# A helical minibinder for a Gordonia oxidoreductase

The starting design is an 88-residue minibinder that lays its three helices against a nitroreductase family deazaflavin-dependent oxidoreductase from Gordonia.

Target sequence: MELPATLARVNKRLTNPIQRLWAPHLAPWAMVEHTGRSSGRRYRTPVLAWAGGDTLAVVLAYGRDTDWVRNVLAAGGCDITRRGKHFHLMRPRIIPADSPDVVRGARPFASAFAWVLIGTLEPA

Starting design: HKSDHEEAIEDLEEIADELERQIEADADAGASPKFIHAARLMLAYLRNDIREAKRALSRGNPGATVAYLSSAFQFAVTLYLARKRHRQ

In silico complex, binder last:
Amino acid sequence: MELPATLARVNKRLTNPIQRLWAPHLAPWAMVEHTGRSSGRRYRTPVLAWAGGDTLAVVLAYGRDTDWVRNVLAAGGCDITRRGKHFHLMRPRIIPADSPDVVRGARPFASAFAWVLIGTLEPA
Amino acid sequence: HKSDHEEAIEDLEEIADELERQIEADADAGASPKFIHAARLMLAYLRNDIREAKRALSRGNPGATVAYLSSAFQFAVTLYLARKRHRQ
Repeated sequence: MELPATLARVNKRLTNPIQRLWAPHLAPWAMVEHTGRSSGRRYRTPVLAWAGGDTLAVVLAYGRDTDWVRNVLAAGGCDITRRGKHFHLMRPRIIPADSPDVVRGARPFASAFAWVLIGTLEPA
Repeated sequence: HKSDHEEAIEDLEEIADELERQIEADADAGASPKFIHAARLMLAYLRNDIREAKRALSRGNPGATVAYLSSAFQFAVTLYLARKRHRQ
């Protein structure tokens, strides 16, 4: 089978606004809401995230140099919806995926990637 | 005739099977144990989402069906891309 073609076929069957409904509610997904650096527009990005205490770790599955990562770092934070609850993410920073500061639940997933974004969750 | 959700489930099952074959071949070829562990974990989430989508479909819950299928699809894409980057 050709995986890209089969993935595209599945995507067409799921193409509707409901795709945004899973990330705010289904662990380990979360929704990041962030503001464009030049445009000022708000965007929503589904991410894989784990929490330990008040620390959130987000696996950077598409690398550290994406628009959402740059937007979050530029703003010094973002809004997070996770497991049906709303938070502000404070003091975002990128660390190596093998850092001991990576939240424990994230470590097995983080092993497949180079970078993790961490920050402090505050209830919104 | 099968519904769009039933066809998506069948396709995702085939995708999961193919990704598993590729991951296990990578393991046999000596790929990083840490990468293989993470890949198997992503595959486990993908397969659990498929199971949950089937359960939701059988209960007549289309909202939950779509949510689990969307999650499964995103795990499949994430795993496919992670594997490509690892092999480079």

Binder helix 1 follows the target's N-terminal helix, with I15 against target L3, T6 and L7, and D11 forming salt bridges to target R9 and R13. Helix 2 covers the patch around target F109 and F113. Helix 3 sets F73 and Y80 against the N-terminal helix, while S71, Q74 and F75 meet the aromatic surface around target W22 and W29.

All structures and binding outcomes here come from computation rather than experiment. Each candidate adds script-chosen substitutions to the running best and is compared with it.

## The N-terminal helix and the W29 surface

The D4W+R85F variant is a drop, predicted to bind the target worse than the starting design. W4, in the binder's opening loop, keeps the aspartate's contact with target R13 and also reaches L14. On helix 3, F85 only grazes target A61, whose backbone the arginine hydrogen-bonds. Large aromatics may suit these peripheral sites poorly, though either substitution could be responsible.

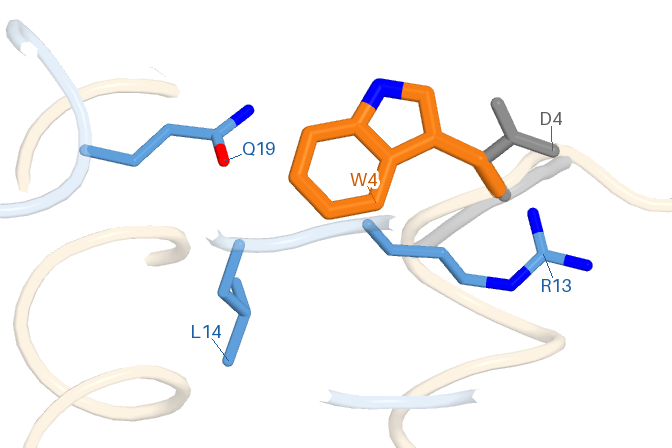
D4W beside target R13, L14 and Q19, with the old side chain gray, the new one orange and target residues blue. In every panel, a dashed line is a polar contact in that particular model; the discussion ignores those that don't recur across predictions.

Our model estimates that D11Y+Y45L leaves binding about the same, so the starting design stays. Binder Y11 gives up the salt bridges to target R9 and R13 but lies against both, still touching T6 and V10. On helix 2, L45 keeps target F109 and loses P28. The tyrosine's broad surface may make up for the lost charge pairing.

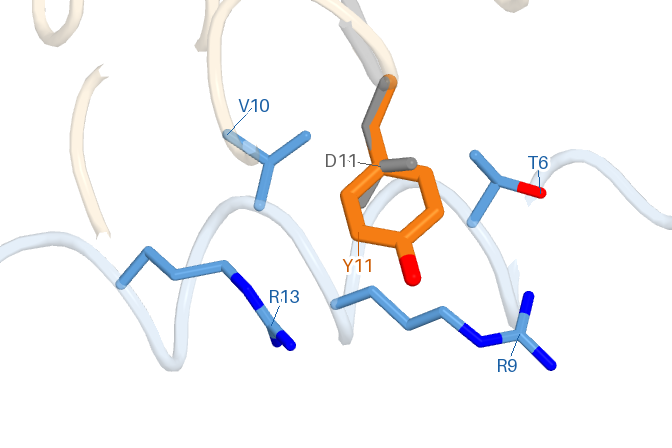
D11Y with target T6, R9, V10 and R13.

As for Y68G+F75L, this candidate is predicted to bind far more loosely and is set aside. Both substitutions remove rings from helix 3. G68 no longer reaches target L26, and L75 keeps target W29 and L48 but loses P28 and F109. Reduced hydrophobic burial is a likely cause, and glycine may also weaken the helix.

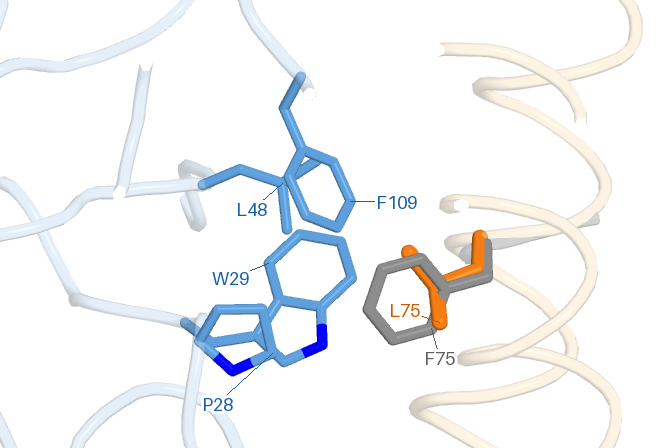
F75L with target P28, W29, L48 and F109.

The V66T+R85M variant shows no real predicted gain or loss and is not kept. On helix 3, T66 meets target R20, where valine has no lasting contact. Binder M85 merely brushes target A61 and cannot donate the arginine's hydrogen bond, which suggests that this bond is dispensable.

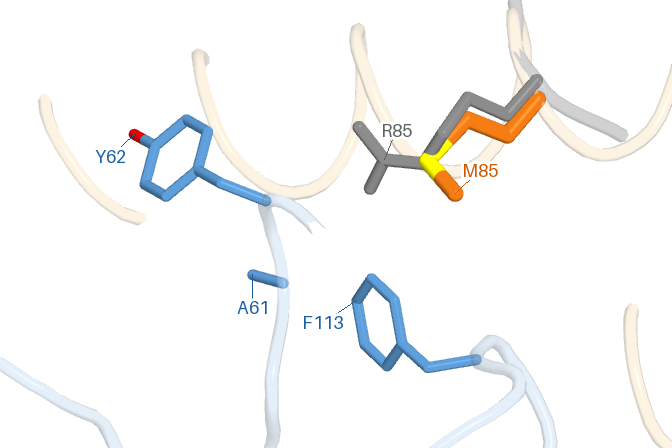
R85M near target A61, Y62 and F113.

## The F109 patch and the face of helix 3

Our model estimates that E7P+M42L boosts binding, and it becomes the running best. On helix 1, P7 still touches target R13, without the glutamate's salt bridge. On helix 2, L42 meets target F109 and F113 just as methionine does. Elsewhere, binder V77 gains target Y62 while binder F75 loses target F109. These contacts do not readily explain the improvement.

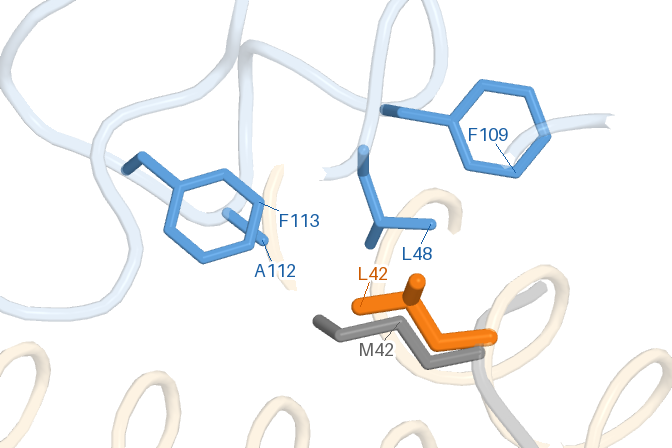
M42L with target L48, F109, A112 and F113.

With D4E+A38V on this binder, predicted binding is far looser, and the running best stands. Binder position 4 only skims target R13 with either acid. On helix 2, V38 retains target F109 and A112 but loses S111, and binder F35, V77 and T78 also shed contacts. A β-branched side chain may crowd this close approach and shift the helices.

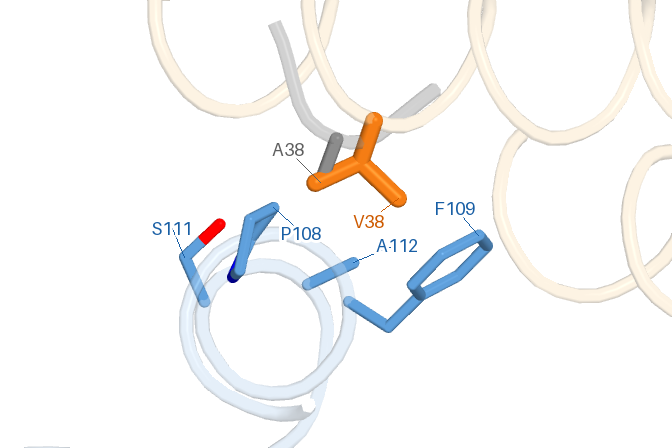
A38V with target P108, F109, S111 and A112.

The L19W+R85I variant is dropped, with worse predicted binding. On helix 1, leucine rests against target L3, whereas W19 finds no stable partner. Binder I85 trades the arginine's now faint contact with target A61 and G63 for F113, and binder A38 comes away from target F109 and S111. The losses along helices 1 and 2 may outweigh the new contacts.

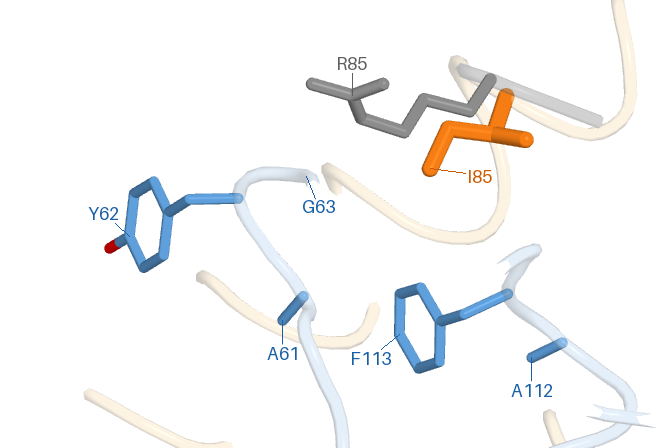
R85I near target A61, Y62, G63 and F113.

Our model estimates that V66T+S71I sharply diminishes binding, so neither substitution is kept. Binder position 66 moves from target Q19, which valine now touches, to I18. Binder I71 stays against target W22 but lacks the serine's hydrogen bond to W29, and binder Y68 loses target L26. Since V66T is tolerated in an earlier pairing, the likelier cause is a branched hydrocarbon replacing the small hydroxyl side chain at 71.

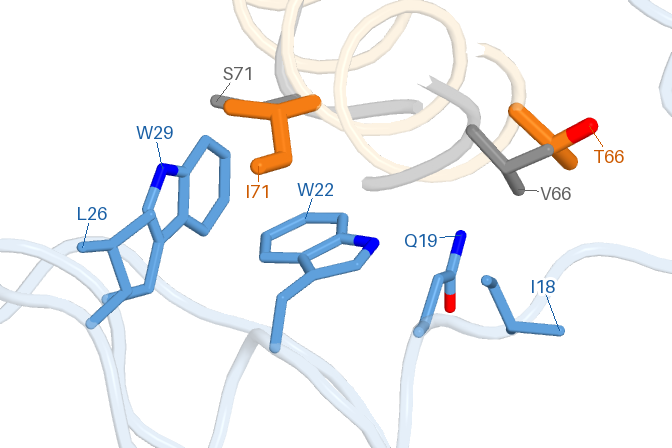
S71I and V66T with target I18, Q19, W22, L26 and W29.

As for A38S+V66W, it is predicted to bind more tightly, and both substitutions join the running best. Binder S38 keeps the alanine's contacts and adds a hydrogen bond to the backbone of target P108. Binder W66 spans target L14 and Q19, where valine reaches only Q19. A compact hydrogen-bond donor and a broad ring could each help, but their effects are not separated.

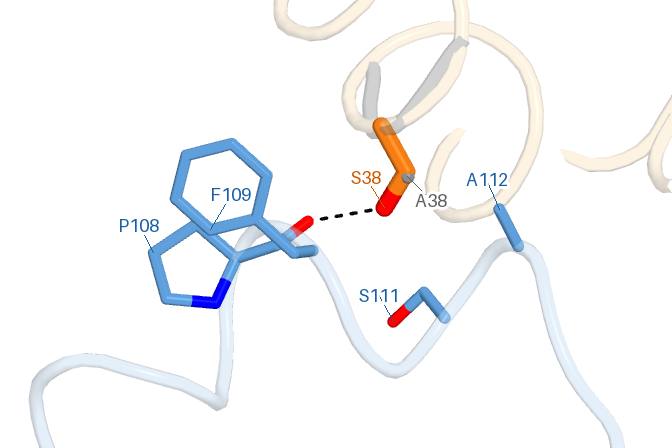
A38S with target P108, F109, S111 and A112.

## From the target's N-terminus to the L48 strand

The E14Y+F73E variant comes out about even in predicted binding and is not adopted. On helix 1, Y14 turns a glancing contact with target M1 into packing and a backbone hydrogen bond, and also meets target T6. On helix 3, E73 loses target L7 but keeps V10, N11 and L14, now hydrogen-bonding to N11. The new polar contacts may offset the missing phenyl ring.

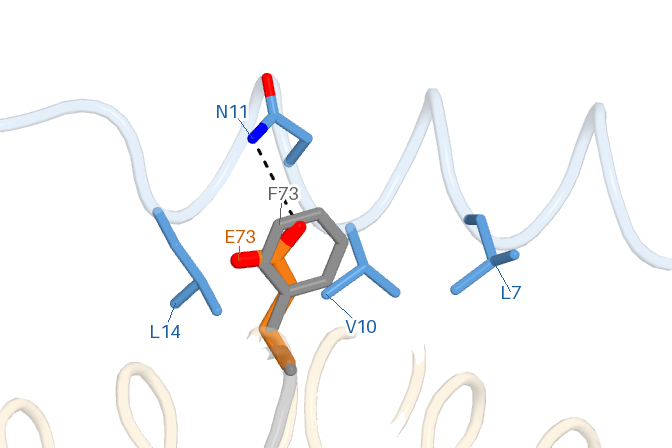
F73E with target L7, V10, N11 and L14.

Our model estimates that L42F+T78Y boosts binding, making it the running best. On helix 2, F42 holds on to target F109 and F113 and extends to L48. On helix 3, Y78 keeps target A61 and exchanges F113 for W29 and L48. The rings converge on the target's hydrophobic strands and plausibly fill that space better, even though binder F35 and S38 lose some contact.

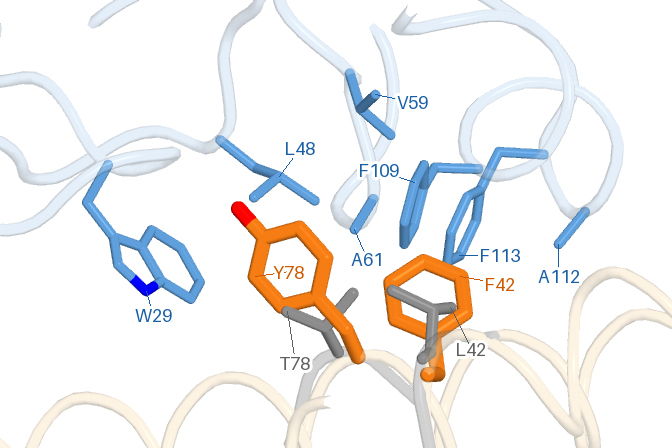
T78Y and L42F with target W29, L48, A61, F109 and F113.

With S70E+A82I on this binder, modelled binding is far looser, and the pair is discarded. Both helix 3 positions gain contacts: E70 adds target L14 to W22, and I82 adds target A112 to F113. However, binder S71 loses target W22, and binder L81 loses target A61. The extra bulk may prop the helix away, and a carboxylate between hydrophobic side chains may be costly.

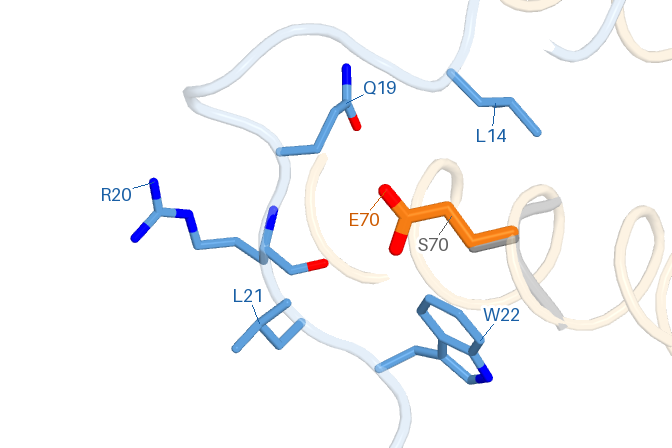
S70E near target L14, Q19, R20 and W22.

The F42M+Y78I variant is a drop, expected to bind worse. Binder M42 touches target F109 and F113 but no longer L48. Binder I78 leaves target W29 and L48 and lies against the target's loop residues A61, Y62 and F113. Both side chains retreat from the strands, which supports the idea that reaching them matters.

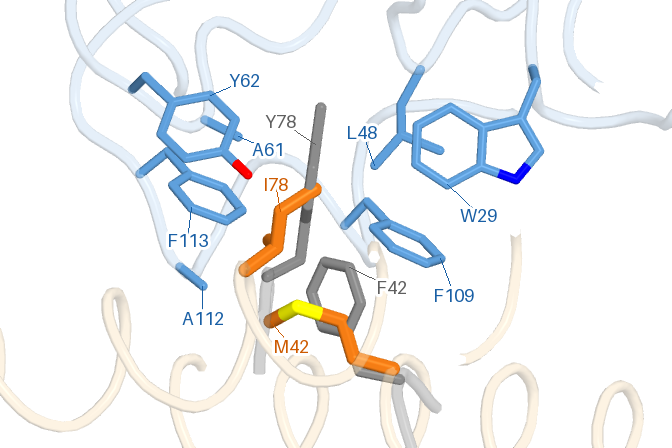
Y78I and F42M with target W29, L48, A61, Y62, F109 and F113.

## Along helix 3

Our model estimates that Y68W+Y78L diminishes binding, so both tyrosines stay. Binder W68 meets target L26 as the tyrosine does. Binder L78 still reaches target W29 and L48, but both it and binder L81 lose target A61. Touching the strands may therefore not be enough without also spanning to that loop, although a cost from W68 cannot be excluded.

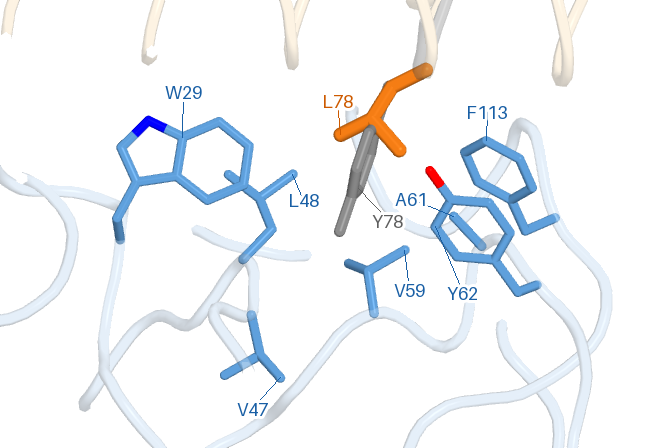
Y78L with target W29, L48, V59 and A61.

As for S71Y+V77N, it is predicted to bind more loosely and is not carried forward. Binder Y71 lies against target L26 and W29, giving up the serine's contact with W22 and its hydrogen bond to W29. Binder Q74 also loses target W22. Binder N77 hydrogen-bonds to target Y62, which valine only brushes, but that apparently fails to offset the disturbance around position 71.

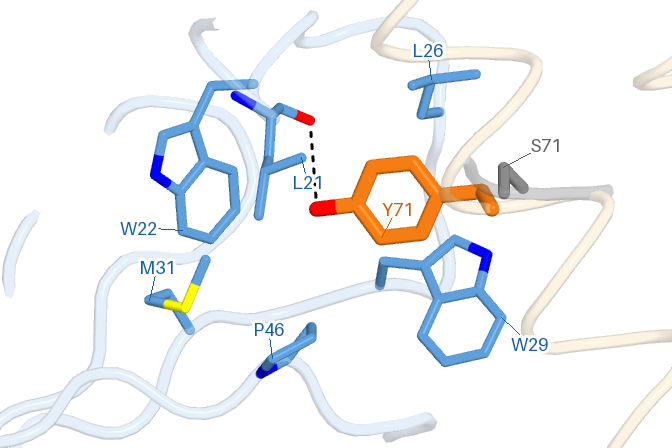
S71Y with target W22, L26 and W29.

The D11Q+Y78W variant is dropped, with far worse predicted binding. Binder Q11 replaces the salt bridges to target R9 and R13 with a hydrogen bond to R13, and loses T6. Binder W78 keeps the tyrosine's partners and adds target V59 and F113, while binder L81 loses target A61. The earlier D11Y candidate gives up the same salt bridges without net harm, so an oversized ring at 78 is a plausible cause, though glutamine may contribute.

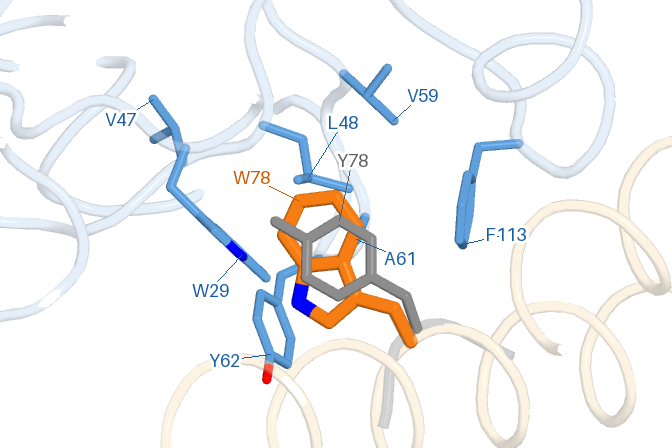
Y78W with target W29, L48, V59, A61 and F113.

Our model estimates that H1E+W66Y makes little difference to binding, so the running best is unchanged. The binder's first residue has no persistent target contact in either form. Binder Y66 loses target Q19 but stays on L14 and hydrogen-bonds to its backbone, and binder L69 also meets that leucine. Either ring seems able to serve here.

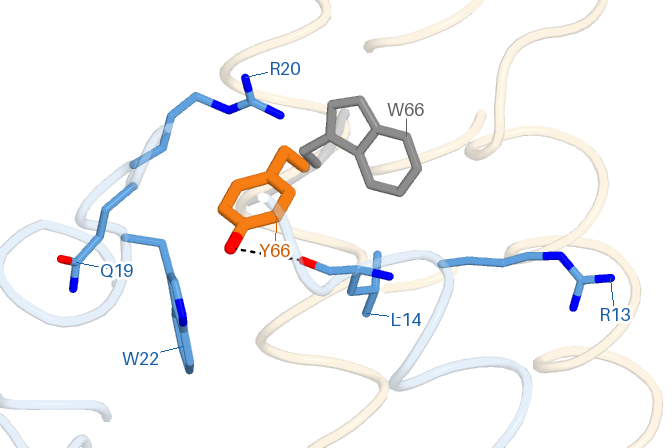
W66Y near target R13, L14, Q19 and W22.

## The whole interface

The overall best design is the one produced by L42F+T78Y. It carries E7P+A38S+M42F+V66W+T78Y relative to the start and is predicted to bind far better, with a confidently modelled interface.

Final design: HKSDHEPAIEDLEEIADELERQIEADADAGASPKFIHSARLFLAYLRNDIREAKRALSRGNPGATWAYLSSAFQFAVYLYLARKRHRQ

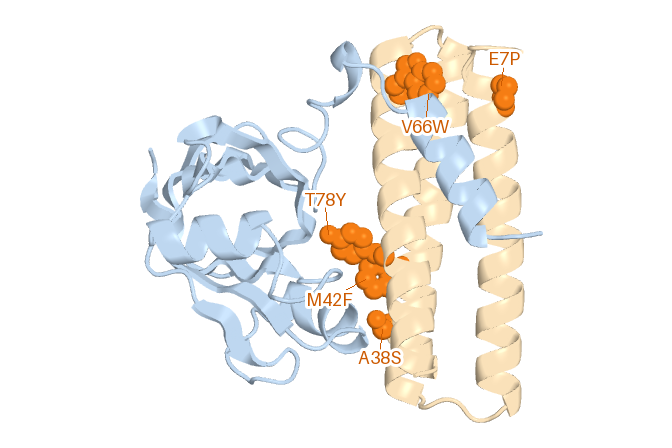
The final complex, with the target pale blue, the binder pale orange and side chains that differ from the start as orange spheres.

The predictions favor an aromatic center, with binder F42, F75 and Y78 together covering target W29, L48 and the neighboring P28, A61, F109 and F113. At binder position 78, tyrosine fares best, while candidates with threonine, isoleucine, leucine or the larger tryptophan fall behind. They also favor tryptophan or tyrosine at binder position 66, against target L14.

Around those rings, the predictions favor small binder side chains: S38 hydrogen-bonded to the backbone of target P108, S71 hydrogen-bonded to target W29, and compact residues at 70 and 82. Along the target's N-terminal helix, binder I15 and Y80 supply hydrophobic contacts but are untested, while binder positions 11, 14 and 73 tolerate some change.

The changes to avoid appear to be added bulk at binder positions 38, 70, 71 and 82, and removing the rings at 68 and 75 together. Extra contacts alone do not guarantee better predicted binding. Because every candidate pairs two substitutions, each of these single-position preferences remains an inference.